The target is a hydrogenase maturation protease from Anaerolineae, a type of enzyme that trims the large subunit of a nickel-containing hydrogenase during assembly. Its binding site spans helices, a short strand and neighboring loops, mixing nonpolar surface with acidic side chains.

Target sequence: MRGIAVSRVLVIGYGNPSRRDDGVGHYVVKALRRRSGEVVDVLSFHQLVPELAERVADYDLVIFVDAHTNAYGEGLEIRPLRPDQGPSALSHHVRPEMVLAMAKALYGGEPRAFVFSIRGYDFGFGTELSEGTRKHADMAIERILEMVRNRGHGQGDRLSM

Starting binder sequence: MTKKEKLEYGLEIYNFAIDMAEEYYENGLPPYESEDGKEMTKEEYIELLARILQKAIKRILKE

Structure prediction before any mutation:
């Protein structure tokens, strides 16, 4: 498929939406579903699952969105990902790098991939994000939309921190 | 990876995914939300995993 290539983009939000800021990935996905039309495909999970590898293998760009709790970290941290099986110390804990490794090994897919980690401040019971997390999530949404628009013009841009 | 190594890896992933699925459904937390809002039964999910494994096997064998 060479001719006129349009980047296929998948955004995957994961976390527990009943635990306030741990639901930030779901918040981002919901907003992108409304604002991106059909330009971005979106998925939401409580946890990443191994079979996701088959789905991601068909995309050019995959963005994982979750929360982080590092008090010294930035409100929005963006990190490029590479396939990495890593140790399976927690056999029921699937990481984005493992999904990418499975996609490459089993299905031949090698999407460019990033994780957008958004700092969470409140993990109590509830569905609403704290103000801090919401502000950083809104920044993540705008950054993702910017990345998608730039790639949709047939010119690849590298995300820089 | 060789074809043999990819097939062995695929089987390990399938077994791992089956173990995760059994735990999720025993705890009432199915791993997938269906696109139409209906929850997949454990049996439907296991069938999905089998089809996905078959797809991987076909691709590896044709390499």
């Amino acid at each position: 498929m060479r001719g006129i290539a349009v980047s296929r983009v998948l955004v995957i939000g994961y976390g527990n939406p009943s635990r306030r800021d741990d639901g930030v990935g779901h918040y981002v996905v919901k907003a992108l579903r409304r604002r991106s039309g059909e330009v971005v495909d979106v998925l939401s999970f409580h946890q990443l699952v191994p079979e996701l590898a088959e789905r991601v293998a068909d995309y050019d760009l995959v963005i994982f969105v979750d929360a982080h709790t590092n008090a010294y970290g930035e409100g929005l941290e963006i990190r490029p990902l590479r396939p990495d099986q890593g140790p399976s110390a927690l056999s029921h804990h699937v990481r984005p790098e493992m999904v990418l490794a499975m996609a490459k090994a089993l299905y031949g897919g090698e999407p460019r991939a990033f994780v957008f980690s958004i700092r969470g401040y409140d993990f109590g019971f509830g569905t609403e994000l704290s103000e801090g997390t919401r502000k950083h999530a809104d920044m993540a949404i705008e950054r993702i939309l910017e990345m998608v628009r730039n790639r949709g013009h047939g010119q690849g841009d590298r995300l820089s921190m | 990876m060789t074809k043999k190594e990819k097939l062995e890896y695929g089987l390990e992933i399938y077994n791992f995914a089956i173990d995760m699925a059994e735990e999720y459904y025993e705890n009432g937390l199915p791993p997938y939300e269906s696109e139409d809002g209906k929850e997949m039964t454990k049996e439907e999910y296991i069938e999905l995993l089998a089809r996905i494994l078959q797809k991987a096997i076909k691709r590896i064998l044709k390499e």

The binder is a 63-residue miniprotein that meets the site with two helices and the loop between them. All structures, and all verdicts on whether a change helps, harms or leaves binding alone, come from computation rather than experiment.

## Variant 1: position 9

Changing tyrosine 9 to leucine, in the first helix, leaves predicted affinity about level. Tyrosine lies against the target's Gln85, Met102 and Ala105, whereas leucine touches Leu106. One nonpolar contact may substitute for the others. The starting sequence remains the working design.

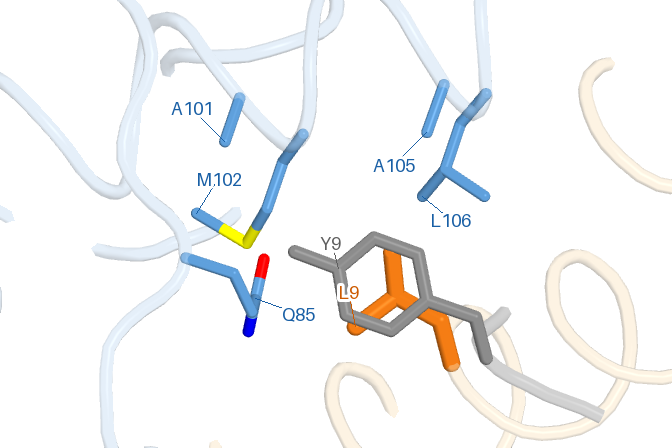
Tyrosine 9 (gray) to leucine (orange), with target residues in blue, including Gln85, Met102, Ala105 and Leu106. In every panel, a dashed line is a polar contact in that particular model; the text counts only contacts that most of the models share.

## Variant 2: position 52

Isoleucine 52 to valine, in the second helix, is favored by the calculation and enters the working design. Both residues rest against the target's Glu51 and Glu54 and share a backbone hydrogen bond with Tyr107. These unchanged contacts do not explain the gain, though a smaller side chain may fit more easily.

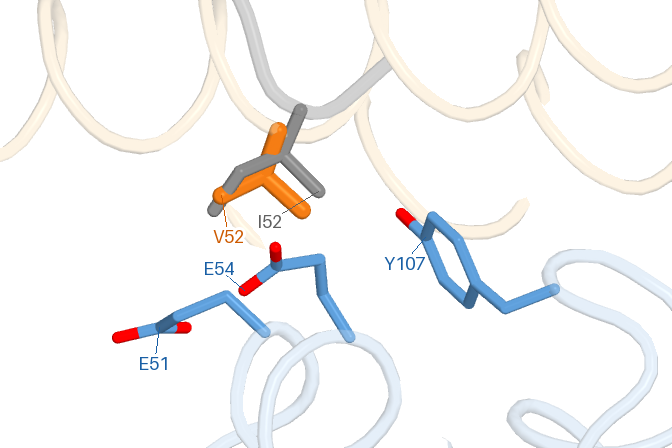
Isoleucine 52 to valine beside the target's Glu51, Glu54 and Tyr107.

## Variant 3: position 55

With lysine 55 changed to histidine, predicted affinity falls sharply. Lysine, in the second helix, forms a salt bridge with the target's Glu54 and lies along Tyr107. The variant yields no reliable bound structure, plausibly because histidine is shorter and mostly uncharged. Lysine stays.

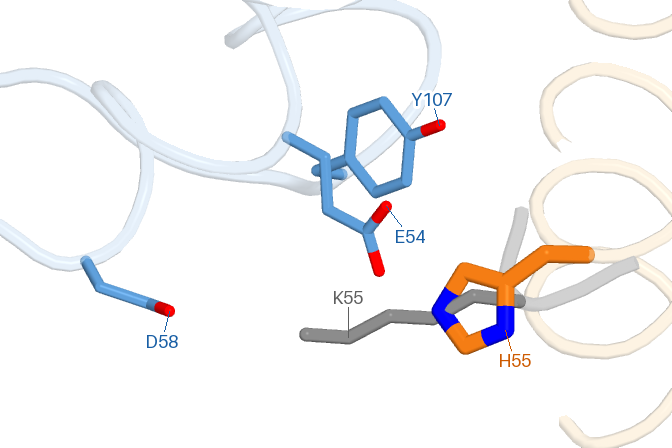
Lysine 55 to histidine near the target's Glu54, Asp58 and Tyr107.

## Variant 4: position 16

Phenylalanine 16 to leucine is predicted to strengthen binding and is carried forward. In the working design, this first-helix ring touches the target's Pro50 and Val94; leucine touches Pro50, Ser91 and His92. The binder's Met20 also gains His92, while its Tyr32 loses a hydrogen bond to the target's Glu51. A smaller aliphatic group may settle better against this target loop.

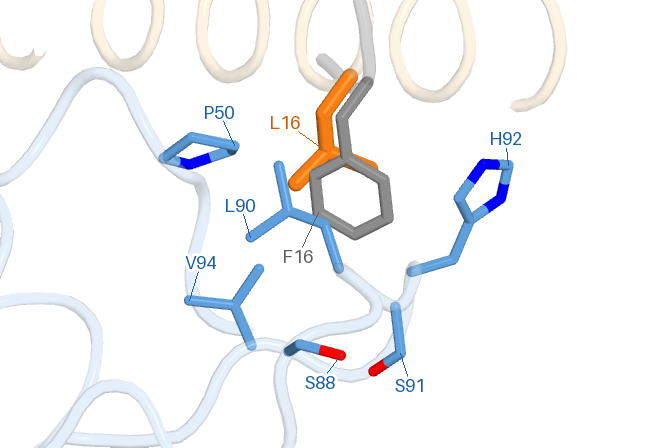
Phenylalanine 16 to leucine with the target's Pro50, Ser91, His92 and Val94.

## Variant 5: position 17

The predicted effect of alanine 17 to leucine is strongly negative. Either residue contacts the target's Pro50, but with leucine the binder's Leu16 loses that proline and its Tyr24 loses the target's Val49. The added bulk probably pushes the first helix away, and alanine is retained.

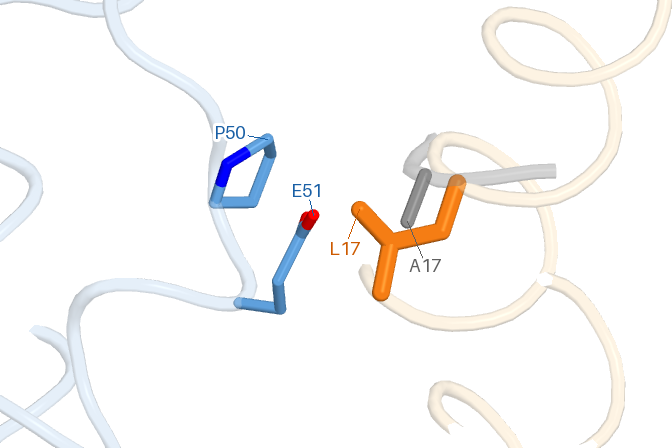
Alanine 17 to leucine next to the target's Pro50 and Glu51.

## Variant 6: position 19

Aspartate 19 to glutamate makes little difference to predicted binding. Aspartate only grazes the target's His92 from the first helix, and the longer glutamate reaches it with a hydrogen bond. Such a bond may gain little over contact with water. The change is not kept.

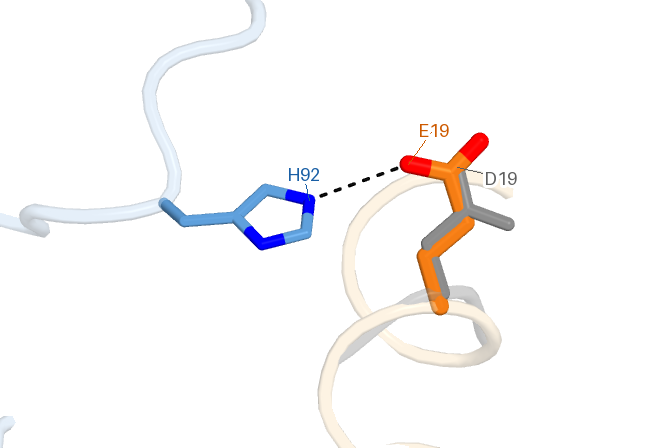
Aspartate 19 to glutamate beside the target's His92.

## Variant 7: position 20

For methionine 20 to threonine, the calculation shows no clear preference. Methionine covers the target's Pro50, His92 and Val94, while threonine scarcely reaches His92. Contacts shift along the first helix, and the binder's Tyr14 picks up the target's Glu51 and Tyr107, perhaps compensating. Methionine remains.

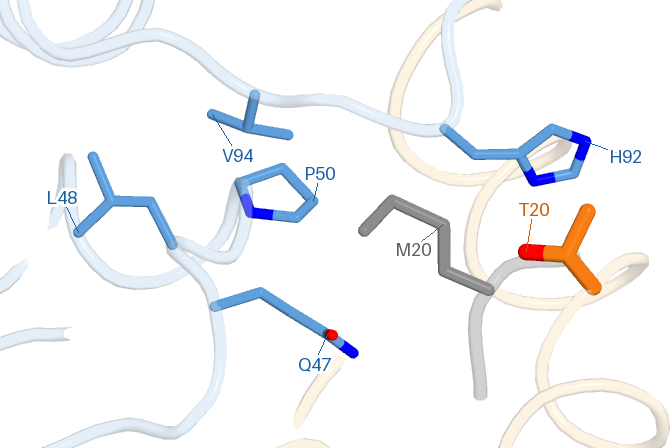
Methionine 20 to threonine with the target's Pro50, His92 and Val94.

## Variant 8: position 24

Tyrosine 24 to isoleucine is heavily disfavored by the calculation. Tyrosine, late in the first helix, leans on the target's Val49, and without it no dependable pose emerges. Isoleucine may lack the reach or flat face this spot needs, so the working design keeps tyrosine.

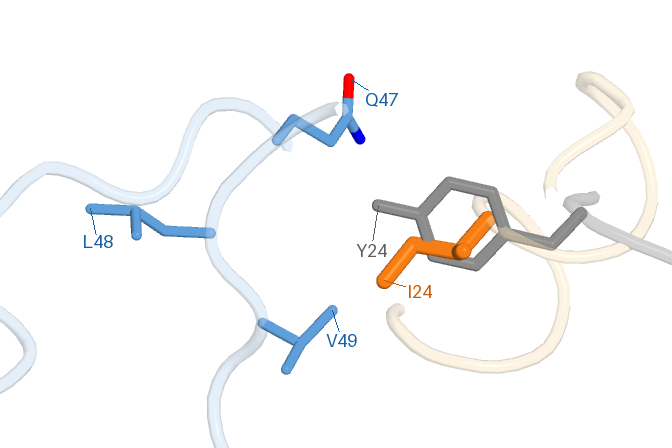
Tyrosine 24 to isoleucine, overlaid on the earlier pose, near the target's Gln47, Leu48 and Val49.

## Variant 9: positions 6 and 52

Together, lysine 6 to asparagine and valine 52 to phenylalanine are predicted to weaken binding greatly. Asparagine touches the target's Ala105, which lysine only brushes. Phenylalanine keeps valine's contacts with the target's Glu54 and Tyr107 and adds Glu51. However, the binder's Tyr9 loses the target's Gln85 and Leu106, and its Leu16 loses Pro50. Crowding by the ring is plausible, but neither change is tested alone. Both are dropped.

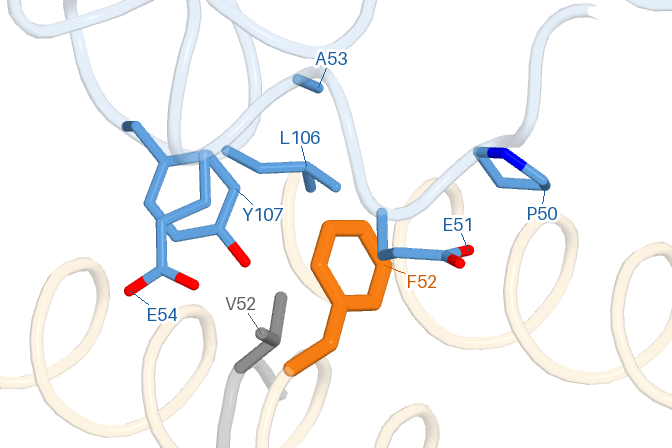
Valine 52 to phenylalanine among the target's Glu51, Glu54 and Tyr107.

## Variant 10: position 13

Predicted affinity rises when isoleucine 13 changes to methionine, which joins the working design. This first-helix position keeps the target's Met102 and Leu106 and exchanges Leu90 for Pro50. The flexible, unbranched chain may follow this nonpolar patch more closely, outweighing a lost hydrogen bond between the binder's Tyr9 and the target's Gln85.

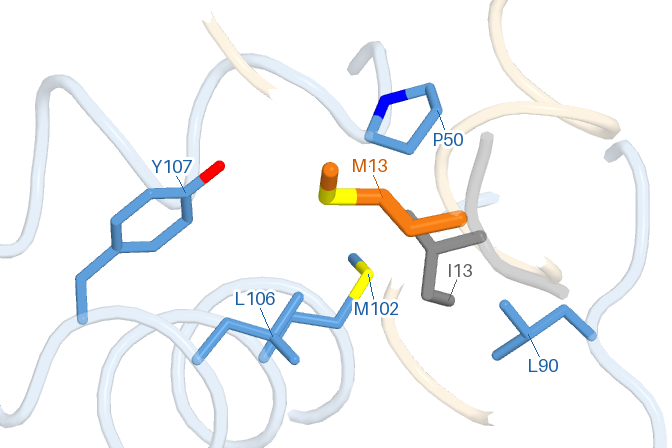
Isoleucine 13 to methionine with the target's Pro50, Leu90, Met102 and Leu106.

## Variant 11: positions 19 and 33

Pairing aspartate 19 to glutamate with glutamate 33 to asparagine has a roughly neutral predicted effect. Glutamate 19 again hydrogen-bonds to the target's His92. In the binder's loop, asparagine bonds to the target's His26 and rests on Ser44, both of which the original glutamate only skims. Extra polar contacts again bring no evident benefit, and neither change is adopted.

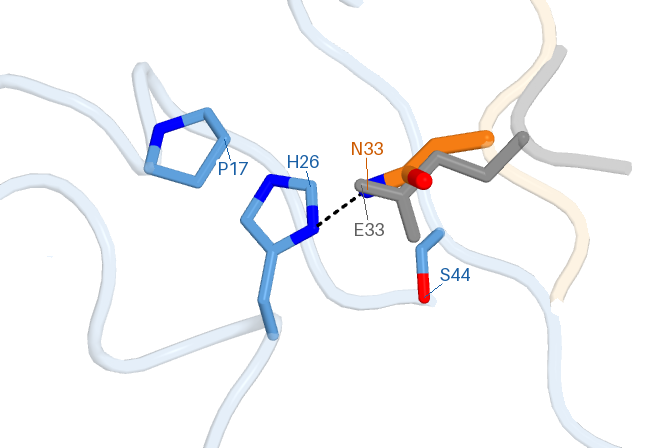
Glutamate 33 to asparagine near the target's Pro17, His26 and Ser44.

## Variant 12: position 59

Arginine 59 to tyrosine brings a steep fall in predicted affinity. Arginine, near the end of the second helix, lies against the target's Tyr107 and hydrogen-bonds to its backbone. The variant has no convincing placement on the target, perhaps because a rigid ring cannot do both jobs. Arginine is kept.

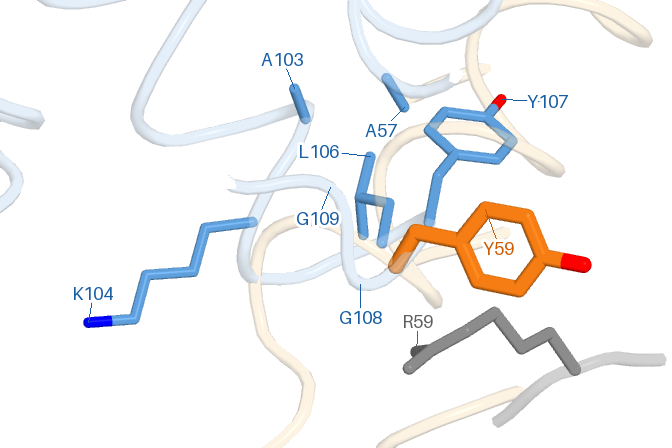
Arginine 59 to tyrosine, overlaid on the earlier pose, near the target's Leu106, Tyr107 and Gly108.

## Variant 13: position 6

Predicted binding holds steady with lysine 6 changed to methionine. Both side chains sit early in the first helix and make only glancing contact with the target's Ala105 and Leu106, so added nonpolar character probably has little to work with. The working design is unchanged.

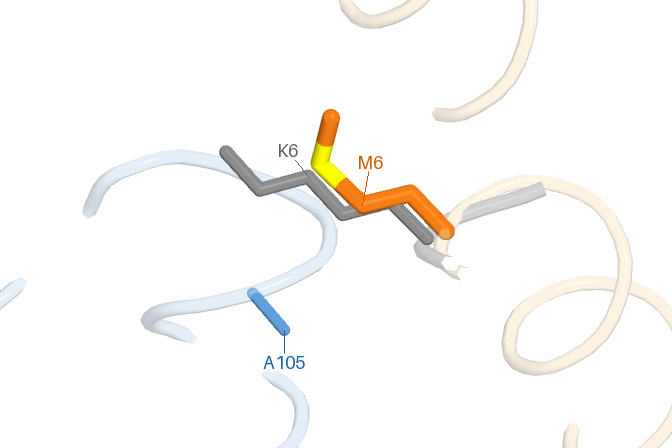
Lysine 6 to methionine beside the target's Ala105.

## Variant 14: positions 48 and 49

The calculation favors leucine 48 to tyrosine combined with leucine 49 to isoleucine, and both second-helix changes are carried forward. Tyrosine reaches the target's Glu51 from a position that had no consistent contact, while isoleucine preserves leucine's contact with that glutamate. The binder's Pro31 and Glu33 gain backbone hydrogen bonds to the backbone of the target's His46 and Ser44, and its Tyr24 meets His46. Better seating of the loop may explain the gain, which cannot be assigned to either change alone.

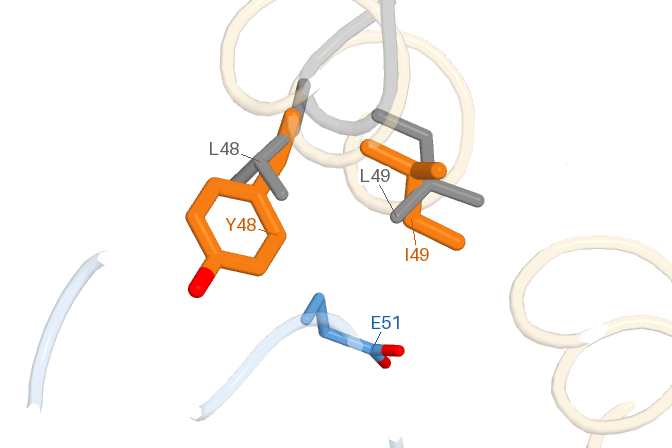
Leucine 48 to tyrosine and leucine 49 to isoleucine beside the target's Glu51.

## Variant 15: position 13

Methionine 13 to alanine is predicted to weaken binding severely. Methionine spans the target's Pro50, Met102 and Leu106, whereas alanine hardly reaches the first two. The loop's two new backbone bonds also disappear. Leaving this nonpolar patch unfilled seems to unsettle the wider interface, and methionine stays.

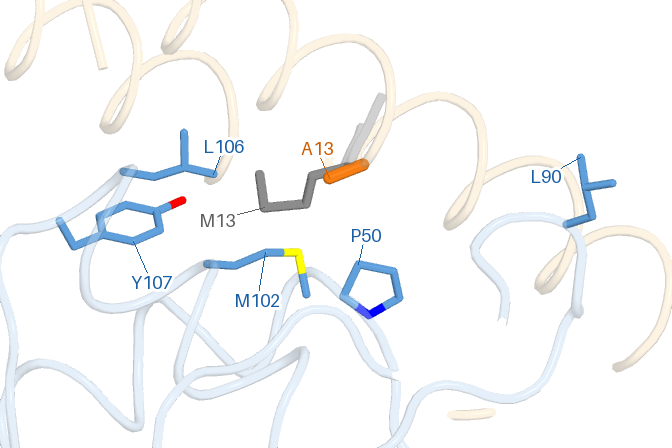
Methionine 13 to alanine with the target's Pro50, Met102 and Leu106.

## Variant 16: position 16

Leucine 16 to isoleucine neither raises nor lowers predicted affinity appreciably. Isoleucine keeps the target's Pro50 and Leu90 but gives up Ser91 and His92. The binder's Glu12 and Asp19 pick up the target's Leu90 and His92, possibly making up the difference. Leucine is retained.

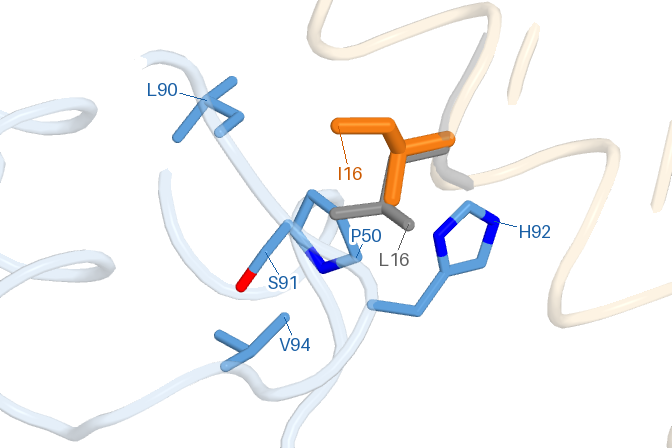
Leucine 16 to isoleucine with the target's Pro50, Leu90, Ser91 and His92.

## Variant 17: position 32

The predicted effect of tyrosine 32 to phenylalanine is negative, so tyrosine remains. Both rings rest on the target's Phe45, but the binder's Tyr24, Pro31 and Glu33 lose interactions with the target's His46. The hydroxyl may help position the loop, although the ring's own contacts do not show how.

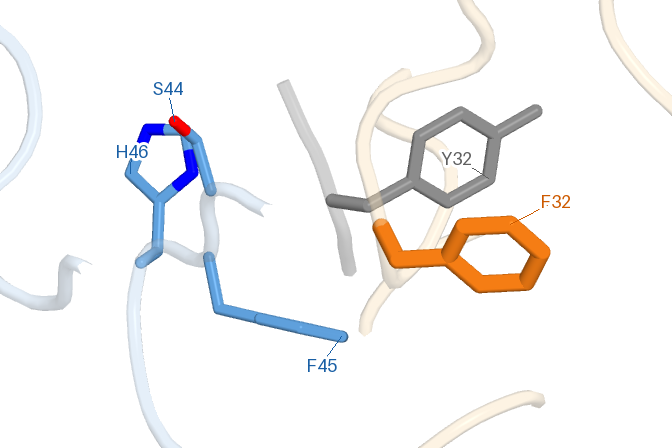
Tyrosine 32 to phenylalanine beside the target's Ser44, Phe45 and His46.

## Variant 18: position 30

Proline 30 to asparagine lowers predicted affinity and is not kept. Proline only brushes the target's His46, and asparagine makes no lasting contact. The loop's backbone bonds to the target's His46 and Ser44 vanish, as does the bond from the binder's Tyr24 to the target's Gln47. Proline's rigidity probably holds the loop in shape.

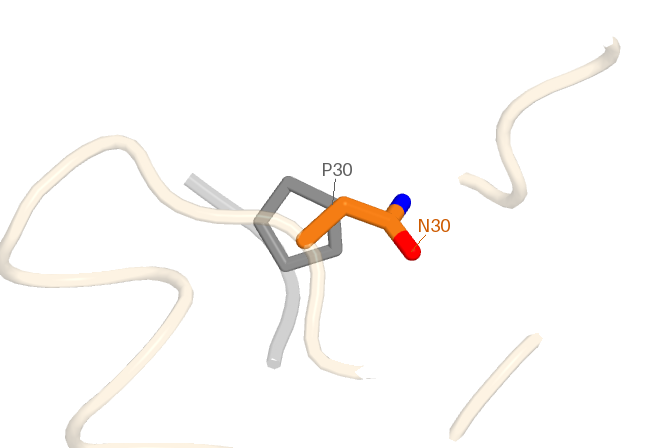
Proline 30 to asparagine, with no target residue close enough to be drawn.

## The resulting design

Variant 14 is the best overall. It carries methionine 13, leucine 16, tyrosine 48, isoleucine 49 and valine 52, has a confidently modelled interface, and is strongly favored over the start by the calculation.

Final sequence: MTKKEKLEYGLEMYNLAIDMAEEYYENGLPPYESEDGKEMTKEEYIEYIARVLQKAIKRILKE

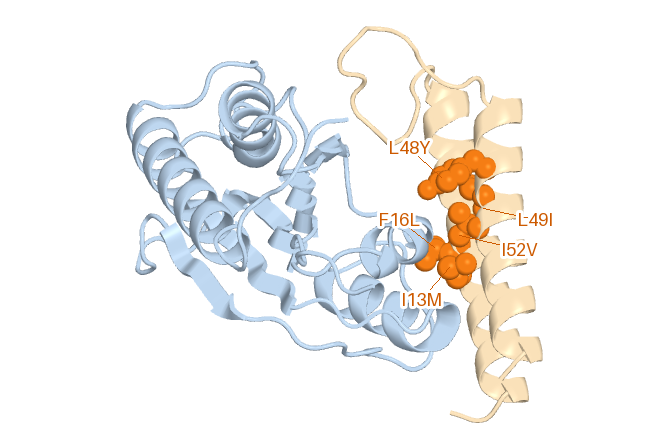
The final complex, with the target pale blue, the binder pale orange and side chains that differ from the start as orange spheres.

## What the target wants

On the binder's first helix, the predictions favor methionine at 13 over the target's Pro50, Met102 and Leu106, leucine or isoleucine at 16, small alanine at 17 and tyrosine at 24. In the loop they favor Pro30 and Tyr32, which appear to support backbone pairing with the target's Ser44 and His46.

On the second helix, they favor the binder's Tyr48 and Ile49 together against the target's Glu51, compact valine at 52, and long, positive side chains at 55 and 59, where lysine meets the target's Glu54 and Asp58 and arginine meets Tyr107.

The changes tried at binder positions 6, 9, 19, 20 and 33 offer no predicted gain. The calculations argue against truncating 13, enlarging 17, removing the ring at 24, loosening the loop, or replacing the basic residues at 55 and 59 with rings, and more tentatively against bulk at 52.